The target is a GntR-family transcriptional regulator from Burkholderia, or possibly one domain of it, and the binder is a nanobody.

Target sequence: MQSLSFRTSHGSLSSATRSPSQWRPDFARIRGHVANAIADQIEEAIRSGLFKPGDKLPTQQAIADSLGFHLNTIYAAFKELARRGLTRAFARRGTFVLDVETV

Starting nanobody, numbered sequentially along the chain: QVQLQESGGGLVQPGGSLRLSCAASGSISSIRMNGWYRQAPGKQREQVATIFESGRTTYADSVKGRFTISRDNAKNTVYLQMNSLKPEDTAVYYCNAFILLRSGEFYFSWGQGTQVTVSS

Computed backbone of the complex, before any changes:
Amino acid sequence: MQSLSFRTSHGSLSSATRSPSQWRPDFARIRGHVANAIADQIEEAIRSGLFKPGDKLPTQQAIADSLGFHLNTIYAAFKELARRGLTRAFARRGTFVLDVETV
Amino acid sequence: QVQLQESGGGLVQPGGSLRLSCAASGSISSIRMNGWYRQAPGKQREQVATIFESGRTTYADSVKGRFTISRDNAKNTVYLQMNSLKPEDTAVYYCNAFILLRSGEFYFSWGQGTQVTVSS
Repeated sequence: MQSLSFRTSHGSLSSATRSPSQWRPDFARIRGHVANAIADQIEEAIRSGLFKPGDKLPTQQAIADSLGFHLNTIYAAFKELARRGLTRAFARRGTFVLDVETV
Repeated sequence: QVQLQESGGGLVQPGGSLRLSCAASGSISSIRMNGWYRQAPGKQREQVATIFESGRTTYADSVKGRFTISRDNAKNTVYLQMNSLKPEDTAVYYCNAFILLRSGEFYFSWGQGTQVTVSS
């Protein structure tokens, strides 16, 4: 229900919090199996409407840099998202959000 | 899979010292990275110190020269020596670890936190 635009309503529209590609995982909420924890936060963002079908995710390198993790850890998270049917990778174009199915 | 337990927090006067400990237990093959973070009321959790498997360390600017992170690999325990404490250091201190499990999977764990209060 709450829109991200209400978090810092003044001037923050041009900041890193609005674009899907500028979204980053919350490090303080990383716990448990790391690939799953990262995938879970991206799924949460998809289901909450922050990422819409057709949106491009942040690059794996950008997420790795943000968390301080090795790139292959982020790759494992992206593979898990694809396994869940939430995203699809396109060579040289990036990873894009698919329509979310409900049970 | 892996539990972290902090200890050593408490109430101390400005200029005092405390030593925090964080013991890891569970299905651990290796600990690739340990960190100490802190969170004051109404603020975001912030990095204080990190130690990598190589022994390399990093510190927040606000604690450089006052705090020292160290590790005892035999005990899977990381420490934070905090000297010259200031009221601004008052926070809940959390340890964390980036762990290679015996299963071969990577695991990230946080402790439950220990309160440090610096006041006269």

The site on the target spans helical residues Phe27, Ala28, Val34, Leu67 and Thr73, and loop stretches Ile30 to His33 and Gly68 to Phe69. All structures and outcomes here are computed predictions, untested by experiment. Each mutant carries substitutions in the nanobody and is compared with the working design, the best so far.

Q: What is p.Phe98Val, in CDR3, likely to do to binding?

A: Likely diminish it. Phe98 rests against the target's Val34, whereas the valine mutant has no reliable pose. Shortening this side chain alone may leave a gap that its neighbours cannot fill. Phe98 stays.

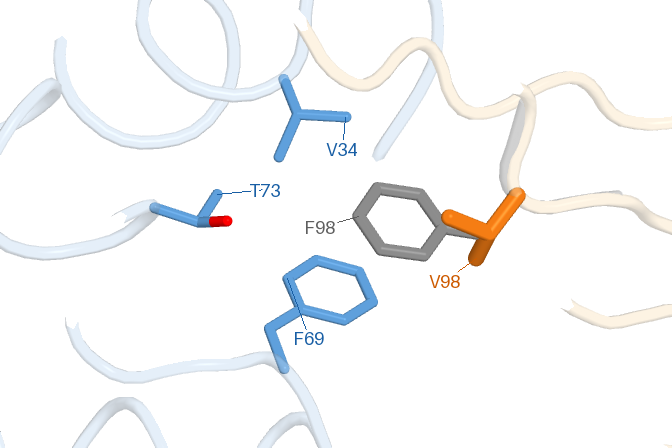
p.Phe98Val on the earlier pose near target Val34, Phe69 and Thr73, with the old side chain gray, the new orange and target residues blue. Here and below, any dashes link polar atoms that lie close in one sampled model; the text follows the consensus of the predictions, so the two can differ.

Q: Does p.Phe108Met, also in CDR3, make the binder stick better?

A: Yes, it improves predicted binding. Like phenylalanine, methionine touches target Phe27, Ile30 and Phe69 and makes a backbone hydrogen bond with Gly32, but it also reaches Arg31. The binder shifts, bringing its Arg45 against target Ala28 and drawing its Glu105 away from target His33. A flexible nonpolar chain probably fits here better than a rigid ring. Met108 enters the working design.

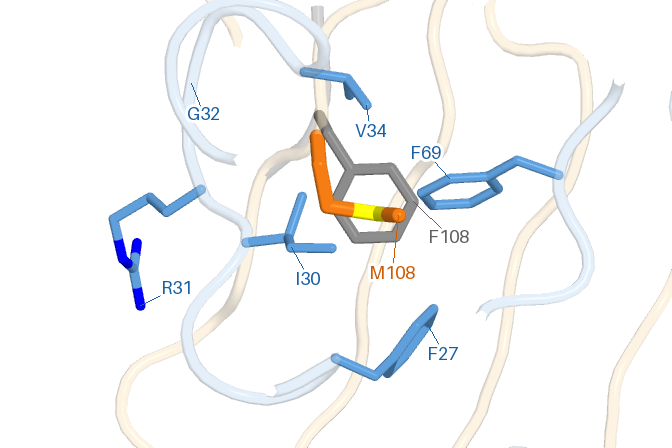
p.Phe108Met on the new pose, among target Phe27, Ile30, Arg31, Gly32 and Phe69.

Q: Is binding diminished in the p.Asn96Phe mutant, at the base of CDR3?

A: No, it is predicted to be enhanced. Asparagine only grazes target Phe27, while phenylalanine packs against it, plausibly giving that ring a better nonpolar partner. The pose adjusts so that binder Met33 also meets Phe27, and framework Tyr37 and Trp110 gain contact with target Ala28. We carry Phe96 forward.

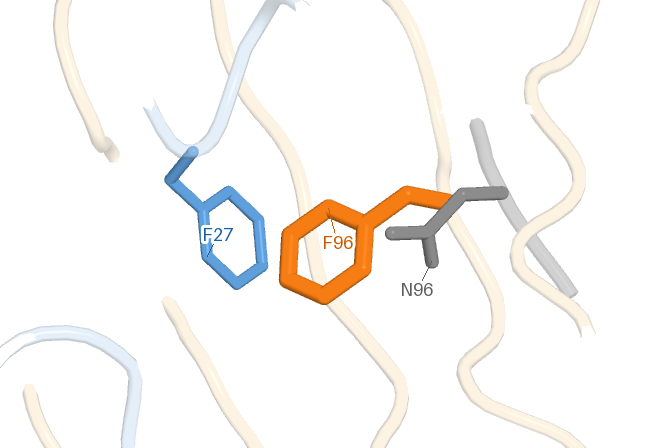
p.Asn96Phe beside target Phe27.

Q: What verdict would you give p.Tyr107Arg, in CDR3?

A: Very unfavourable; predicted binding drops sharply. Tyrosine lies against target Gly32 and His33, but arginine holds only Gly32. Binder Glu105 returns to His33 without making up the loss, which suggests that this loop prefers a flat ring to a long charged chain. We keep Tyr107.

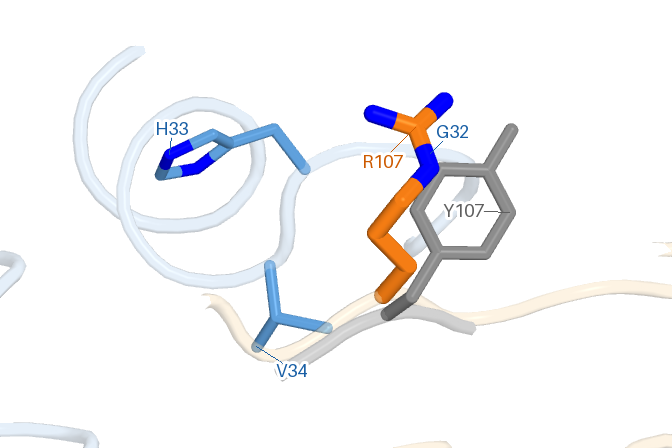
p.Tyr107Arg near target Gly32, His33 and Val34.

Q: What does p.Phe106Trp, in CDR3, do to binding?

A: It impairs binding in the prediction. Tryptophan preserves the packing and backbone hydrogen bond with target Val34, and even touches and hydrogen-bonds to Thr73. These contacts do not explain the decline, though the extra bulk may be awkward. Phe106 remains.

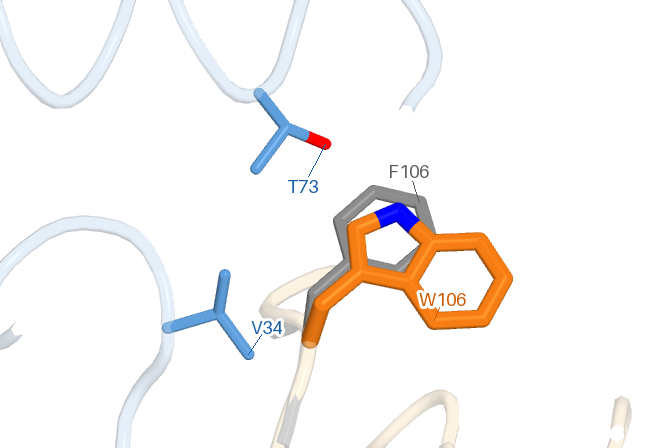
p.Phe106Trp beside target Val34 and Thr73.

Q: Against the working design, does p.Phe96Asn with p.Met108Arg improve binding?

A: No, predicted binding declines steeply. Both original residues press on target Phe27, with Met108 also reaching Ile30 and Phe69, and the mutant cannot be placed with confidence. Polar and charged groups probably suit this oily patch poorly. Asn96 is already the weaker option, but arginine's share cannot be separated. Neither is kept.

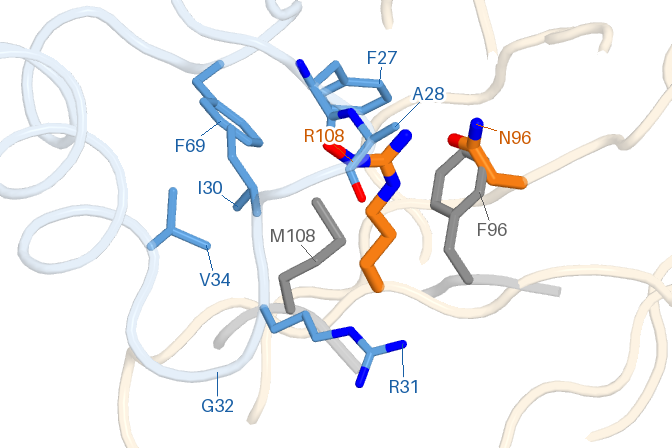
p.Phe96Asn and p.Met108Arg near target Phe27, Ile30, Arg31 and Phe69.

Q: What is p.Met33Tyr, in CDR1, likely to do to binding?

A: Likely diminish it greatly. The binder's Met33 nestles against target Phe27 and Phe69, whereas tyrosine merely brushes Gly68 and Phe69. Binder Met108 also loses target Arg31. The stiff ring seems unable to settle where methionine can bend, so Met33 stays.

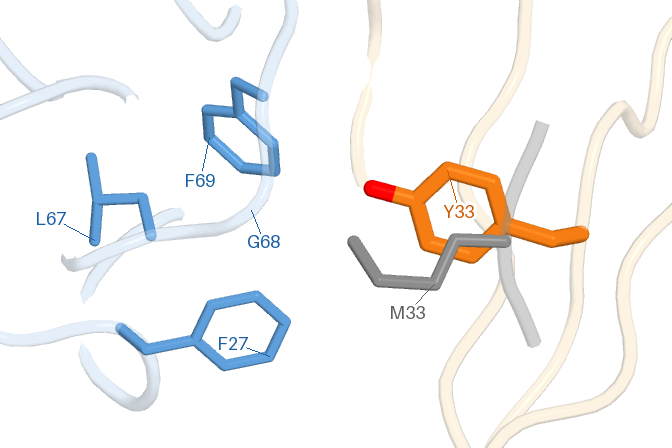
p.Met33Tyr near target Phe27, Leu67, Gly68 and Phe69.

Q: Does p.Tyr107Gly make the binder stick better?

A: No, it makes predicted binding much worse. The side chain covering target Gly32 and His33 is gone, and no dependable pose emerges. Glycine may also loosen CDR3 between the residues that hydrogen-bond to the target's backbone. Tyr107 is retained.

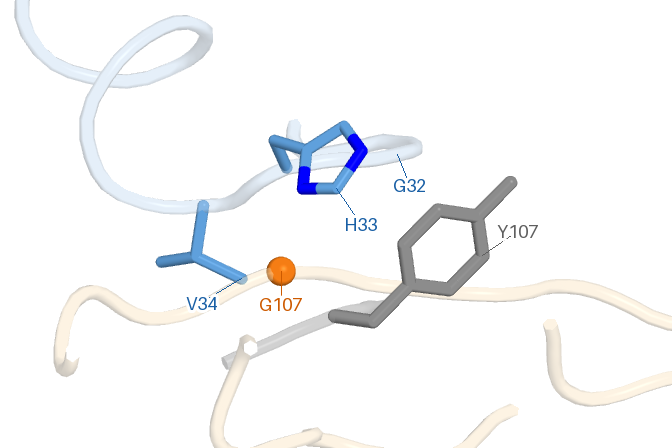
p.Tyr107Gly on the earlier pose, near target Gly32, His33 and Val34.

Q: Is binding diminished in the CDR3 mutant p.Glu105Gln?

A: No, predicted binding is about the same. Glutamate scarcely reaches target His33, while neutral glutamine packs against it and forms a hydrogen bond. That bond may simply replace one with water, bringing little net gain. The working design keeps Glu105.

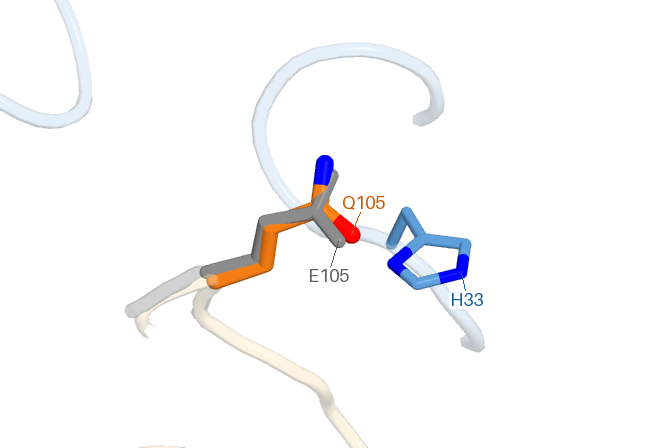
p.Glu105Gln beside target His33.

Q: What verdict would you give p.Tyr107Leu?

A: Unfavourable; modelled binding goes down. Leucine keeps tyrosine's contact with target Gly32 but loses His33. It costs less than arginine or glycine, so nonpolar bulk probably does part of the job, without the reach of the ring. Tyr107 stays.

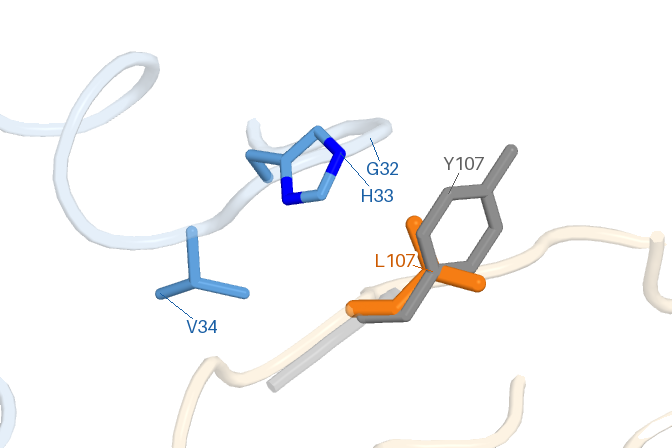
p.Tyr107Leu on the new pose, near target Gly32, His33 and Val34.

Q: What does p.Phe96Arg do to binding?

A: It severely impairs predicted binding. Phenylalanine sits against target Phe27, and with arginine the binder finds no convincing position. Burying a charge in these nonpolar surroundings is probably costly. We keep Phe96.

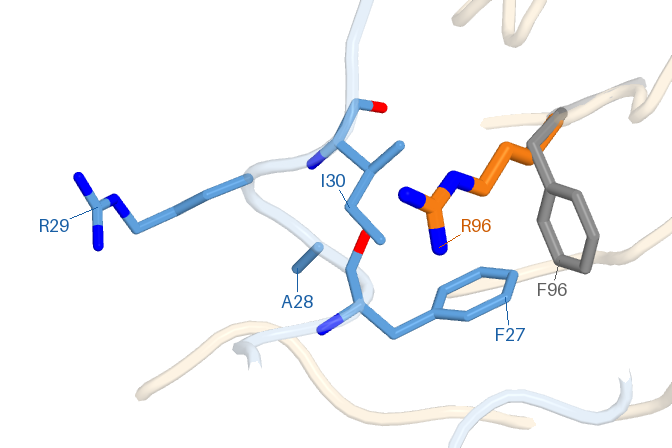
p.Phe96Arg on the earlier pose, near target Phe27, Ala28, Arg29 and Ile30.

Q: Compared with the working design, does p.Phe98Ala with p.Phe106Leu improve binding?

A: Yes, predicted binding improves greatly. Phe98 leans on target Val34 and Phe69, whereas alanine just skims Phe69. Leu106 keeps the packing and backbone hydrogen bond with Val34 and adds Phe69 and Thr73. Binder Met33 and CDR2 Phe52 also gain target Gly68.

Recall that shrinking position 98 to valine, with Phe106 in place, fares poorly. Perhaps leucine now uses the vacated space and lets the surfaces close, but neither substitution can be credited alone. Both join the working design.

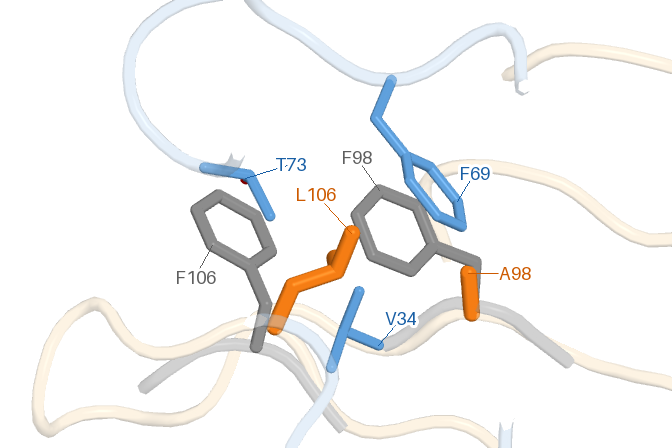
p.Phe98Ala and p.Phe106Leu near target Val34, Phe69 and Thr73.

Q: What is p.Phe96Val with p.Leu106Ile likely to do to binding?

A: Likely diminish it sharply. Val96 gives up target Phe27 and finds no lasting partner. Ile106 holds Val34, including the backbone bond, and Phe69, but loses Thr73. As the pose moves, binder Met108 gains target Val34, while binder Met33 loses Gly68 and Phe69 and binder Tyr37 loses Ala28. This mutant alone cannot apportion the damage, and neither substitution is kept.

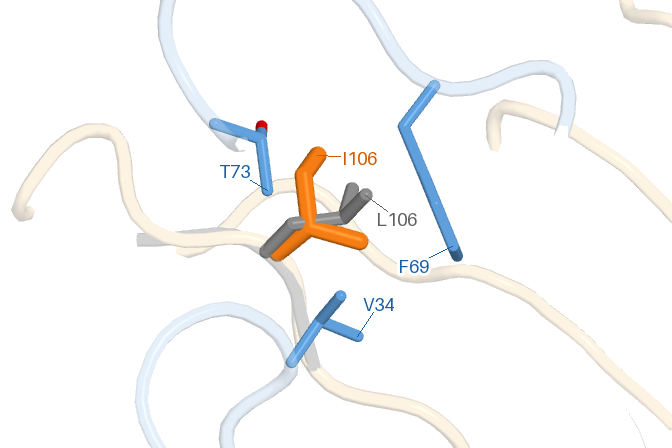
p.Leu106Ile near target Val34, Phe69 and Thr73.

Q: Does p.Phe96Trp with p.Met108Asn make the binder stick better?

A: No, it is predicted to bind far worse. Phe96 and Met108 jointly cover target Phe27, and their replacements yield no trustworthy pose. Tryptophan may crowd the site, and short, polar asparagine may fail to span Phe27, Ile30 and Phe69. The working design stands.

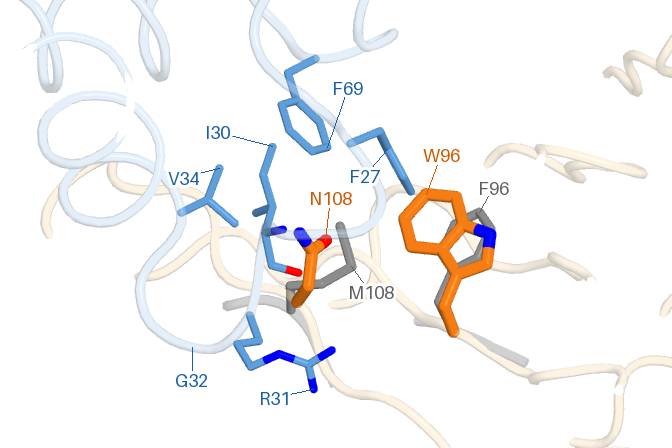
p.Phe96Trp and p.Met108Asn on the earlier pose, near target Phe27, Ile30, Arg31 and Phe69.

Q: Is binding diminished with p.Phe96Trp alone?

A: Yes, the prediction is diminished binding. Tryptophan still meets target Phe27, but the pose shifts, parting binder Met33 from Phe27 and binder Phe52 from target Gly68. The larger ring seems to push its neighbours away. The milder loss here suggests that Asn108 adds harm in the previous mutant. Phe96 stays.

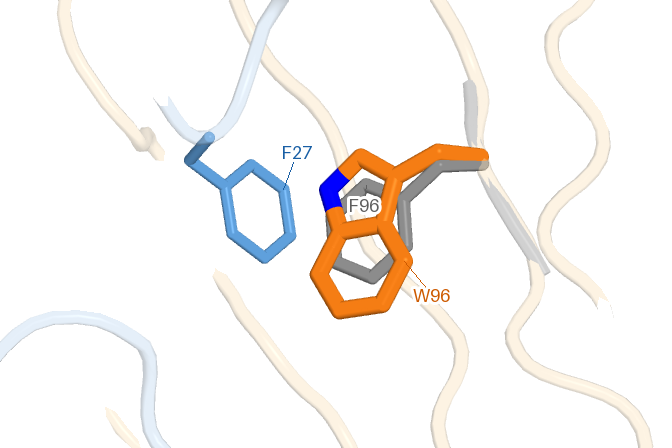
p.Phe96Trp on the new pose, beside target Phe27.

Q: What verdict would you give p.Phe96Val alone?

A: Strongly unfavourable; computed binding falls a long way. Valine appears too short to reach target Phe27 as phenylalanine does. The binder shifts, its Met33 and Tyr37 losing, and its Met108 gaining, the same contacts as in the mutant with Ile106. Val96 is thus enough to produce that decline, leaving isoleucine's own effect unresolved. We retain Phe96.

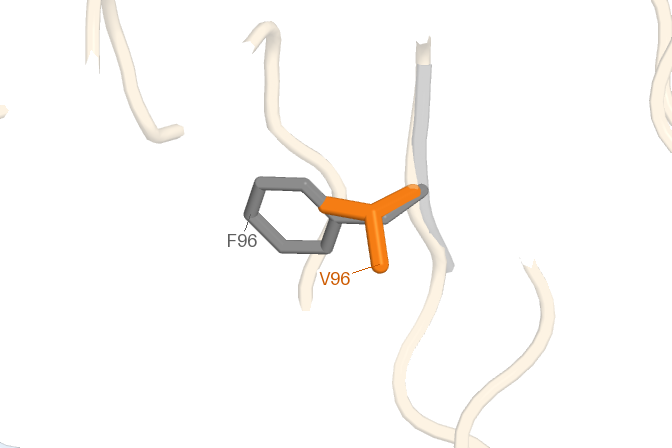
p.Phe96Val on the new pose, with no target residue close enough to be drawn.

The best design overall carries p.Asn96Phe, p.Phe98Ala, p.Phe106Leu and p.Phe108Met. It is predicted to bind far better than the starting nanobody, with a confidently modelled interface.

Final sequence: QVQLQESGGGLVQPGGSLRLSCAASGSISSIRMNGWYRQAPGKQREQVATIFESGRTTYADSVKGRFTISRDNAKNTVYLQMNSLKPEDTAVYYCFAAILLRSGELYMSWGQGTQVTVSS

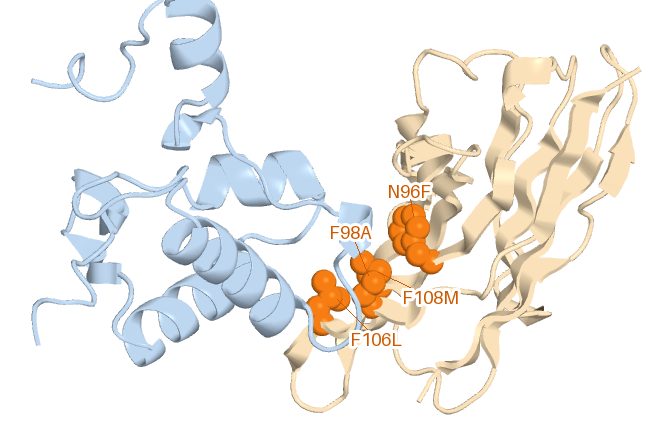
The final complex, with the target pale blue, the binder pale orange and the substituted side chains as orange spheres.

So what does this target want? The predictions favour well-fitted nonpolar side chains around its Phe27, Ile30 and Phe69: phenylalanine at binder position 96 and flexible methionines at 33 and 108, supported by framework Tyr37 and Trp110. They favour tyrosine at 107, lying over target Gly32 and His33, and leucine at 106 paired with alanine at 98, the leucine meeting target Val34, Phe69 and Thr73. Throughout the improvements, binder positions 106 and 108 keep their backbone hydrogen bonds to target Val34 and Gly32, and Trp110 bonds to the backbone of target Ile30 in both the starting and final designs.

The predictions argue against charged or polar groups in the nonpolar patch, valine at 96, removing the ring at 107, and bulkier rings at 33, 96 or 106. Added hydrogen bonds from positions 105 and 106 bring no predicted gain, so close nonpolar fit appears to matter more.